Target, a helix-turn-helix transcriptional regulator from Bacillota: MSEFTAKKLKEARVRAGLSQDEAANLMKLNKRAISQIEAAQRNLSADELAQFSRIYEVDVRELLFLEFTEAGEEQRLAAKYSSFFKLLEKLSDRDIEDVYWVIKRKVEGLL

Starting antibody Fv, numbered sequentially along each chain: VH: QVQLVQSGAEVKKPGSSVKVSCKASGYTFADSRLHWVRQAPGQGLEWMGWIFPGIGKAQYNEKFKGRVTITADKSTSTAYMELSSLRSEDTAVYYCARRTYYSIYWGQGTTVTVSS VL: DIQMTQSPSSLSASVGDRVTITCKASQNIGFGLAWYQQKPGKAPKSLISSASRLQSGVPSRFSGSGSGTDFTLTISSLQPEDFATYFCQQFYSYPLTFGQGTKVEIK

A model of the two together, with the target as the first chain:
Amino acid sequence: MSEFTAKKLKEARVRAGLSQDEAANLMKLNKRAISQIEAAQRNLSADELAQFSRIYEVDVRELLFLEFTEAGEEQRLAAKYSSFFKLLEKLSDRDIEDVYWVIKRKVEGLL
Amino acid sequence: QVQLVQSGAEVKKPGSSVKVSCKASGYTFADSRLHWVRQAPGQGLEWMGWIFPGIGKAQYNEKFKGRVTITADKSTSTAYMELSSLRSEDTAVYYCARRTYYSIYWGQGTTVTVSS
Amino acid sequence: DIQMTQSPSSLSASVGDRVTITCKASQNIGFGLAWYQQKPGKAPKSLISSASRLQSGVPSRFSGSGSGTDFTLTISSLQPEDFATYFCQQFYSYPLTFGQGTKVEIK
């Protein structure tokens, strides 16, 4: 099991307001199994992952795939627009405001 | 299939308390959270808290500052929400709801009117 | 707490119109957003969960999109039964919070 998924499961548990003991009880596992899962030291079955998704009320896509997380979205946007950000660094604060207004008007459909 | 049936409408005086029941059927009551949500007349929806009956854990919206108590009776598959120190601002329709990640089922609502 | 801001607060539309309602979260909520329809005197009805998952029995003219902070509910061709108030709700973290609602009225 990836360290990414292990980290996401821990974050989801904490966000769901559950202790490791409570999660273990709901999963019908011992607390050591939850600790090992969150340390990427134990594999998960597909059924266990589905049950964690139900108990933690989290989308399985957020547990498995970086692109569906806030960090993955930030990385995707940074890569997609990297040349645009390099140009912004060369502008004055006033010029940045002008660019922002053009972007805003395009988003609003006024240009 | 999934059905949540709530207790009837109540009229209460300020300072008293109200206890609304929500009887669940069509799913394993112990295995999912049951939420309480209210809606004041002409207003939006406000989350009050949840209970997870299988472990007996409840969590509350801090806004109510300990005025709300949510409990469950697994033997009757019934959840309860008790709101104390009632104020006129607590006049609302109170809903229970069972939510899974992919679906939500609402009770029919219980009107609570707080007036002198 | 995560604030949910809907736009617009109300709109007037005719049968057959395409209606778009937006919901913005004050922080990233992944896919943890639901859309509800509510008619006067009735409990809310679930339309969309997980940002884009159409609920059973909901007509295909309803669709949801978005992730992160920006979400959209679209009604492709408004029908007479669609005049109602629509709410978004985040279920990413506690306390759970709702948008203030968008009332869709007949023109």

All structures and outcomes below were computed, and none was measured.

## Design 1

Due to heavy I55D/light S50K, the predicted interaction was severely undermined, and the starting design remained the incumbent. Heavy Ile55 had rested against target Glu22, Asn25 and Leu26, while light Ser50 had hydrogen-bonded to target Asp59. The variant could not be placed reliably. A carboxylate beside Glu22 may have been repelled, but neither substitution was isolated.

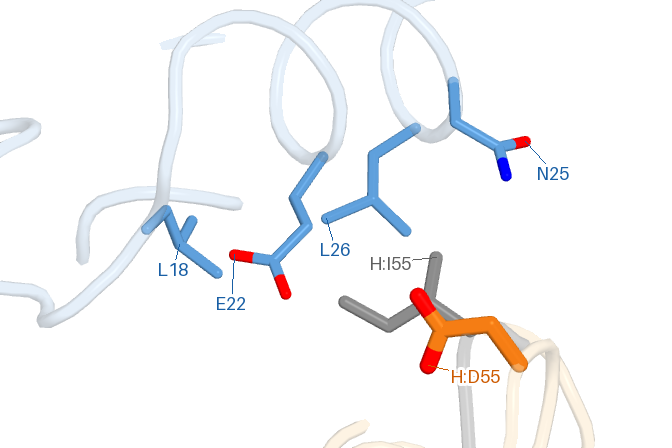
Heavy I55D overlaid on the earlier pose, with the old side chain gray, the new one orange, and target Leu18, Glu22, Asn25 and Leu26 blue. Throughout, dashed lines are the polar contacts of just the one model drawn; the description keeps to bonds found in a majority of the models.

## Design 2

A quick pass on heavy F52G suggested weaker predicted binding, and it was dropped. Phe52 in CDR-H2 had leaned on target Leu26; with glycine, the binding mode was uncertain. Removing the ring probably cost hydrophobic packing and may have loosened the loop.

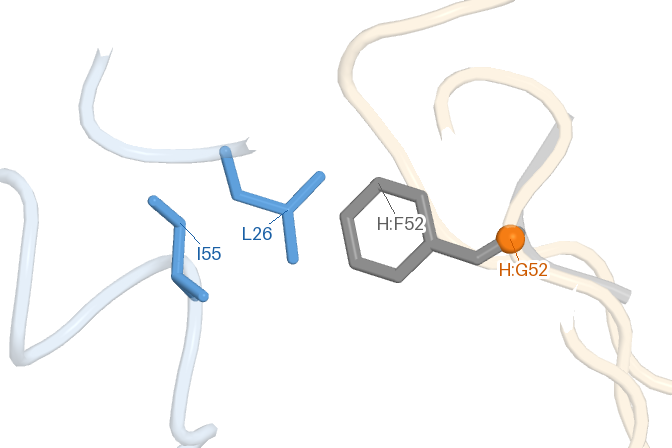
Heavy F52G with target Leu26 and Ile55.

## Design 3

When heavy K57H/light Y92L went into the binder, predicted affinity fell sharply, and the incumbent stayed. Heavy Lys57 had formed a salt bridge with target Glu22 and a hydrogen bond to the Gly17 backbone. Light Tyr92 had packed against and hydrogen-bonded to target Arg15. No dependable complex emerged, plausibly because histidine is shorter than lysine and mostly neutral, while leucine lacks a hydroxyl.

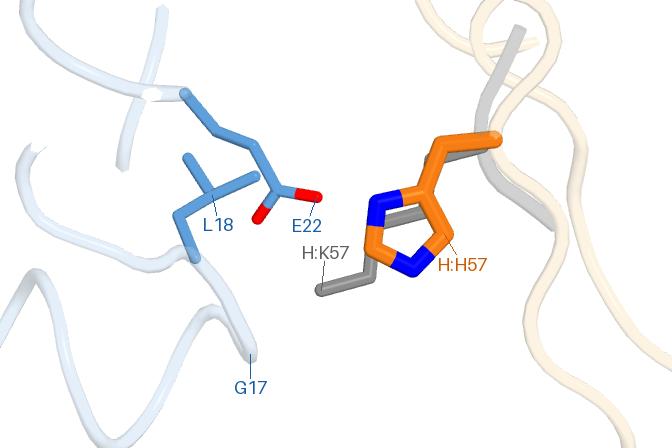
Heavy K57H overlaid on the earlier pose, with target Gly17, Leu18 and Glu22.

## Design 4

With light S93G, the modelled interaction was essentially undisturbed, and the incumbent stood. Ser93 in CDR-L3 had packed against target Arg15, which glycine only grazed. Elsewhere, heavy His35 gained a hydrogen bond to target Glu57, and heavy Phe52 and Tyr101 reached target Ile55 and Ser53, respectively. Either the serine contributed little or these gains offset its loss.

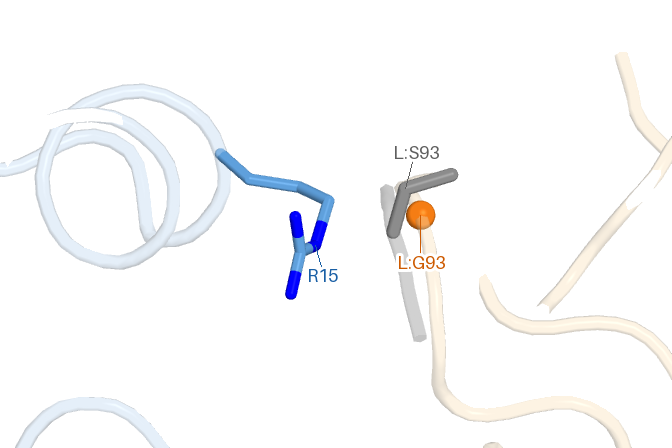
Light S93G with target Arg15.

## Design 5

On a quick pass, light F31Y/S93N seemed binding-neutral in the prediction and was not kept. Phe31 in CDR-L1 had touched target Asp59, Arg61 and Phe68; tyrosine retained only Phe68. Light Asn93 still met target Arg15, although light Tyr92 lost a hydrogen bond to it. New contacts from heavy His35, Phe52 and Thr100 to target Glu57, Ile55 and Arg54, respectively, may have compensated.

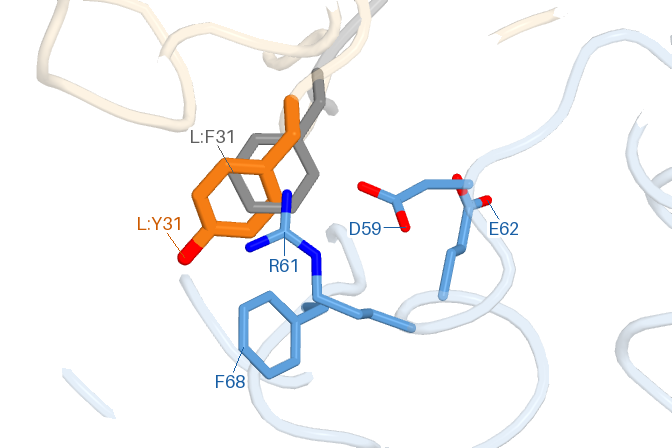
Light F31Y with target Asp59, Arg61, Glu62 and Phe68.

## Design 6

Due to heavy R33D/light S50G, the computed interaction was greatly weakened, and both were discarded. Arg33 in CDR-H1 had formed a salt bridge with target Glu57 and hydrogen bonds to the target backbone at Ala16 and Ile55. The variant found no credible placement. Aspartate would likely repel Glu57, and glycine could not replace the bond from the light Ser50 hydroxyl to target Asp59.

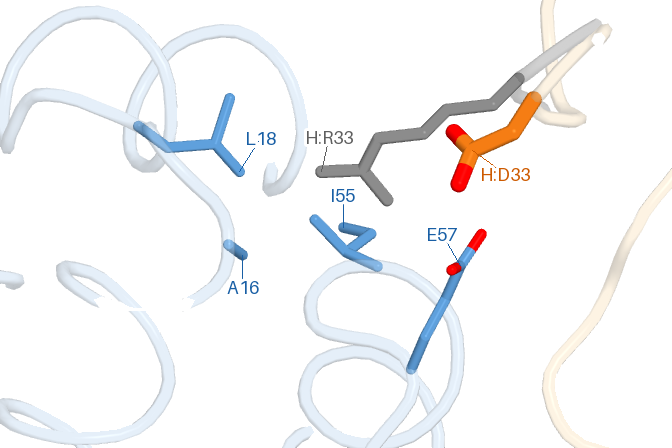
Heavy R33D overlaid on the earlier pose, with target Ala16, Ile55 and Glu57.

## Design 7

When heavy F52Y was introduced, predicted affinity rose, and this design became the incumbent. Tyrosine lay against target Leu26 just as phenylalanine had. Together with the glycine result, this suggested that an aromatic ring suited the position, though no new contact explained the benefit of the hydroxyl.

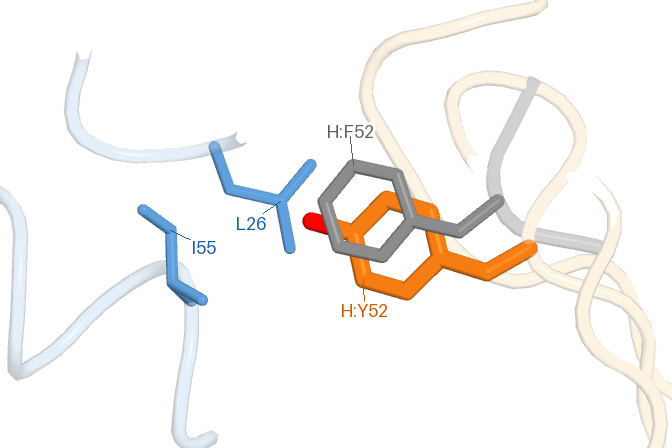
Heavy F52Y with target Leu26 and Ile55.

## Design 8

A quick pass on light F31Y, now alone, indicated that it hurt predicted binding, so it was dropped. In the new incumbent, light Phe31 contacted target Asp59, Arg61, Glu62 and Phe68, and its backbone hydrogen-bonded to Glu62. Tyrosine again kept only Phe68, and light Tyr92 again lost a bond to target Arg15. Heavy Tyr102 gained a bond to the target Val60 backbone, but the possibly compensating gains of design 5 did not recur.

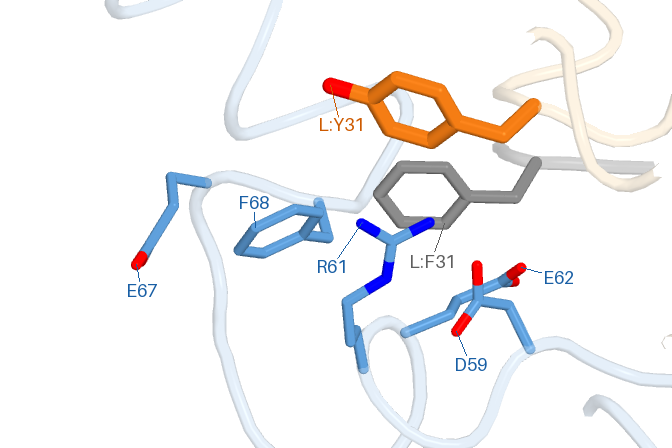
Light F31Y with target Asp59, Arg61, Glu62, Glu67 and Phe68.

## Design 9

When light S50P/S52I went into CDR-L2, predicted affinity held, and the incumbent was retained. Proline gave up the hydrogen bond to target Asp59, while light position 52 made no lasting contact before or after. Heavy Arg99 also slipped from target Glu57, and light Phe31 from Asp59. The serine's bond therefore appeared dispensable.

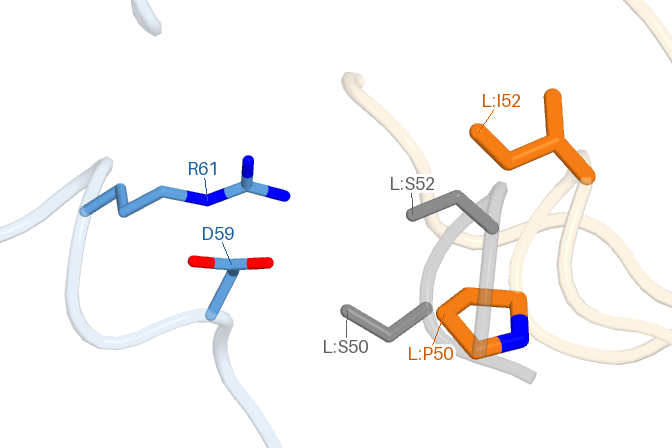
Light S50P/S52I with target Asp59 and Arg61.

## Design 10

Due to heavy R33H, the predicted interaction was badly undermined, and the substitution was rejected. Arginine had paired with target Glu57 and bonded to the backbone of target Ala16 and Ile55; histidine yielded no trustworthy complex. This isolated change suggested that the site needed arginine's reach, charge and hydrogen-bond donors.

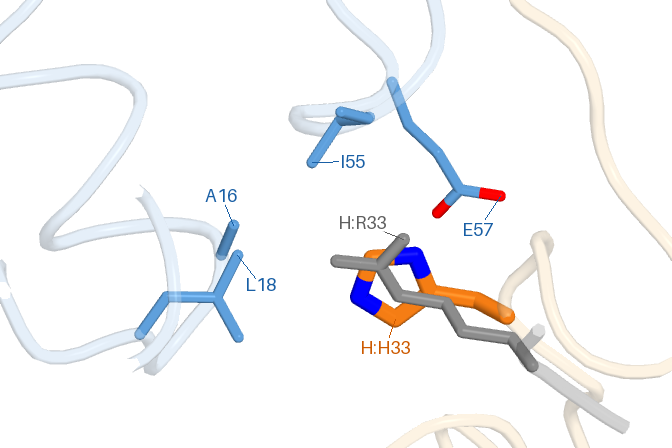
Heavy R33H with target Ala16, Leu18, Ile55 and Glu57.

## Design 11

A quick pass on heavy I55D/Y101Q pointed to much weaker predicted binding, and neither was kept. Tyr101 in CDR-H3 had lain along target Glu57, Val58 and Asp59, hydrogen-bonding to the side chain and backbone of Asp59. The variant's placement was unresolved. Losing the ring may have mattered, as may the acid near target Glu22 that this design shared with design 1.

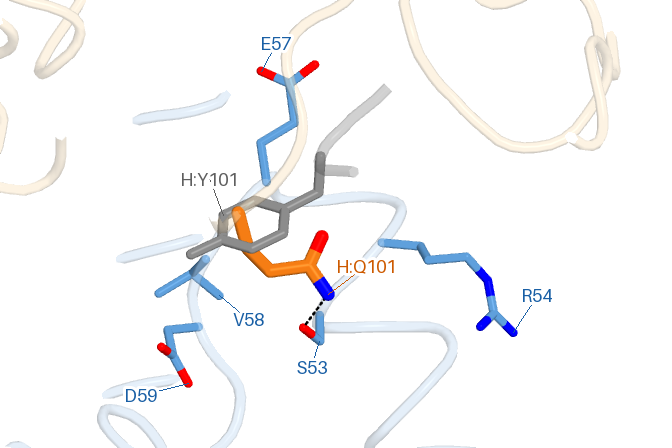
Heavy Y101Q with target Glu57, Val58 and Asp59.

## Design 12

When light F31I/S50M was put into the binder, computed affinity dropped steeply, leaving the incumbent in place. The pair removed the ring spanning target Asp59, Arg61, Glu62 and Phe68, along with the serine bonded to Asp59. No convincing arrangement resulted. Since proline had been tolerated at light 50, ring loss was a likely cause, although methionine's bulk could also have interfered.

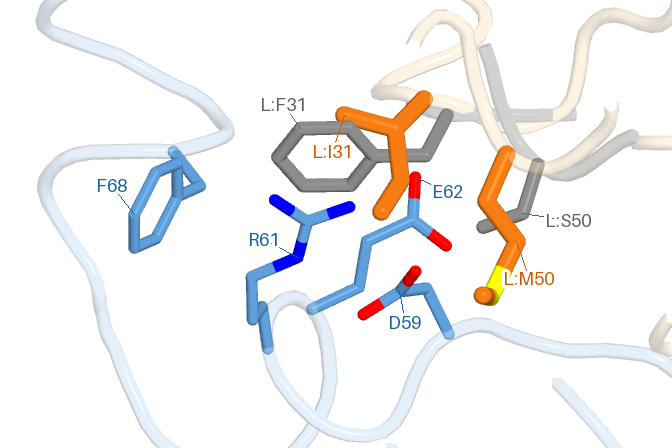
Light F31I/S50M overlaid on the earlier pose, with target Asp59, Arg61, Glu62 and Phe68.

## Design 13

Due to heavy Y101M/light F31H, the modelled interaction was undermined, and the pair was set aside. Methionine touched target Val58 and Asp59 but lost Glu57 and tyrosine's hydrogen bonds. Histidine kept the backbone bond to target Glu62 but packed only against Phe68. The hold of light Tyr92 and Ser93 on target Arg15 also loosened. New hydrogen bonds elsewhere, to target Glu57, Glu70 and Glu73, apparently did not compensate.

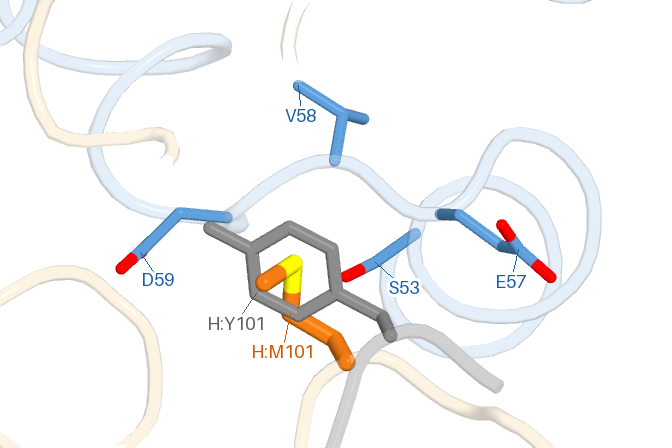
Heavy Y101M with target Ser53, Glu57, Val58 and Asp59.

## Design 14

On a quick pass, heavy I55Y/Y101L seemed to hurt predicted binding and was not carried forward. Heavy Tyr55 preserved isoleucine's contacts with target Glu22, Asn25 and Leu26. Heavy Leu101 met target Glu57 and Val58 but lost Asp59 entirely, and heavy Arg99 left Glu57. Reduced CDR-H3 contact offered an explanation, though a cost from the larger Tyr55 could not be excluded.

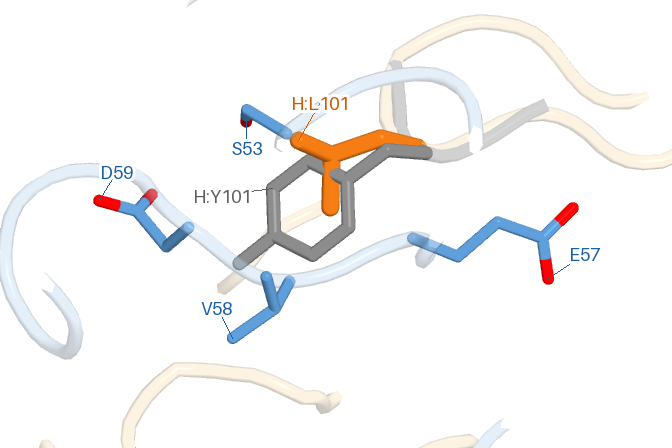
Heavy Y101L with target Ser53, Glu57, Val58 and Asp59.

## Design 15

When light N28H/Y92E was introduced, predicted affinity fell a long way, and the incumbent stayed. Light Asn28 had only brushed target Thr69 and Glu73, whereas histidine packed against Thr69 and Glu70 and bonded to the Glu70 backbone. Light Glu92 traded tyrosine's side-chain hydrogen bond for a salt bridge with target Arg15, but sat close to target Glu62. That repulsion, or the missing ring, may have outweighed the added contacts.

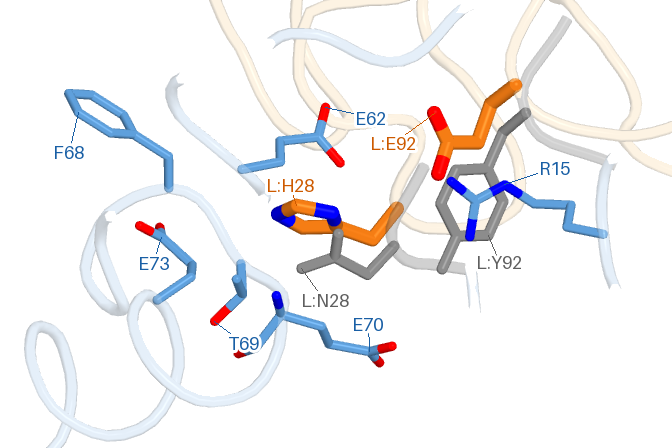
Light N28H/Y92E with target Arg15, Glu62, Thr69, Glu70 and Glu73.

## Design 16

Due to heavy Y101I/light Q55E, the predicted interaction was reinforced, and both joined heavy F52Y in the incumbent. Isoleucine gave up the hydrogen bonds to target Asp59, yet kept packing against Glu57, Val58 and Asp59 and added Arg54. Its β-branched shape may have fitted this stretch better than methionine or leucine. Light position 55 made no persistent target contact in either form, but an indirect contribution remained possible.

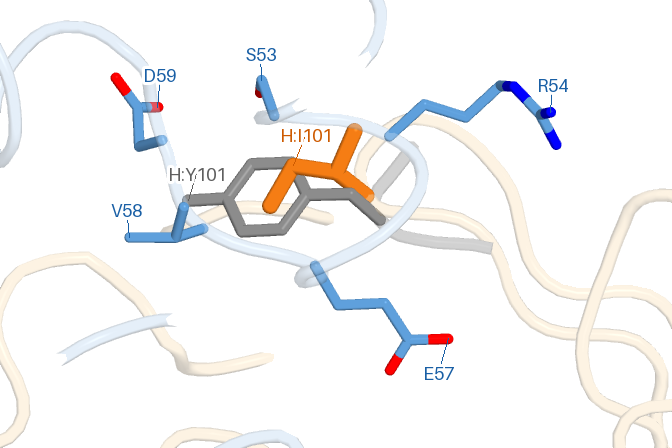
Heavy Y101I with target Arg54, Glu57, Val58 and Asp59.

## Design 17

A quick pass on heavy I55V/light G32I showed a large loss in predicted binding, and both were dropped. Valine shortened the side chain that had met target Glu22, Asn25 and Leu26, while isoleucine replaced a glycine that had just skimmed target Glu62. Crowding or backbone strain in CDR-L1 seemed plausible, but there was no reliable structure to check.

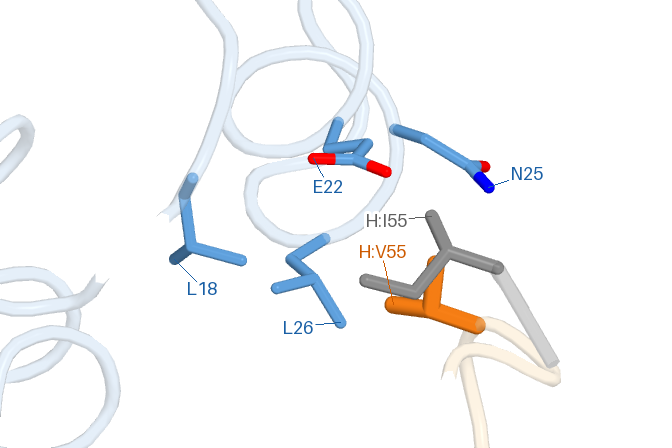
Heavy I55V with target Leu18, Glu22, Asn25 and Leu26.

## Design 18

When light F31Y/G32L went into the binder, modelled affinity fell sharply, and the incumbent was unchanged. Light Phe31 and Gly32 had both lain by target Glu62, and the variant could not be positioned with confidence. The loss exceeded that from F31Y alone, hinting again that bulk at light 32 was costly, although the backgrounds differed.

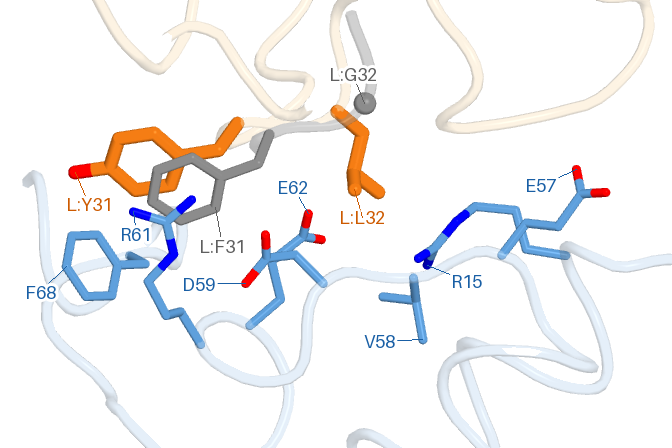
Light F31Y/G32L overlaid on the earlier pose, with target Asp59, Arg61, Glu62 and Phe68.

## Final design and target preferences

The best design overall was design 16, carrying heavy F52Y/Y101I and light Q55E. It was predicted to bind far better than the start, with moderate confidence in its interface.

Final sequence: VH: QVQLVQSGAEVKKPGSSVKVSCKASGYTFADSRLHWVRQAPGQGLEWMGWIYPGIGKAQYNEKFKGRVTITADKSTSTAYMELSSLRSEDTAVYYCARRTIYSIYWGQGTTVTVSS VL: DIQMTQSPSSLSASVGDRVTITCKASQNIGFGLAWYQQKPGKAPKSLISSASRLESGVPSRFSGSGSGTDFTLTISSLQPEDFATYFCQQFYSYPLTFGQGTKVEIK

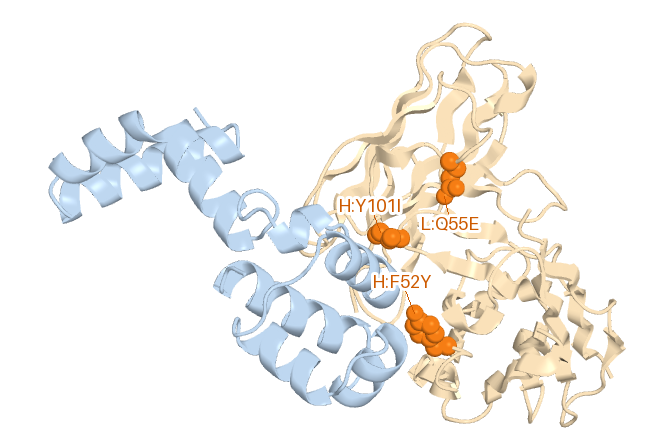
The final complex, with the target pale blue, the binder pale orange, and side chains that differ from the start as orange spheres.

On the heavy chain, the predictions favored long, positive side chains facing the target's acids. The clearest case was Arg33 against target Glu57; Lys57 against target Glu22 was changed only in a pair. They also favored an aromatic at heavy 52 against target Leu26, preferably tyrosine, with hydrophobic heavy Ile55 alongside. At heavy 101, isoleucine accompanied by light Glu55 did best, suggesting that broad packing over target Arg54 and Glu57 to Asp59 could replace hydrogen bonds.

On the light chain, the predictions favored phenylalanine at 31 across target Asp59, Arg61, Glu62 and Phe68, glycine at 32, and tyrosine at 92 against target Arg15. Light 50, 52 and 93 tolerated some substitutions without benefit.

Single substitutions argued against replacing heavy Arg33, removing the ring at heavy 52, or adding a hydroxyl to light Phe31. Paired substitutions argued, less decisively, against bulk at light 32 and against acids at heavy 33, heavy 55 or light 92, each of which lay near a target glutamate.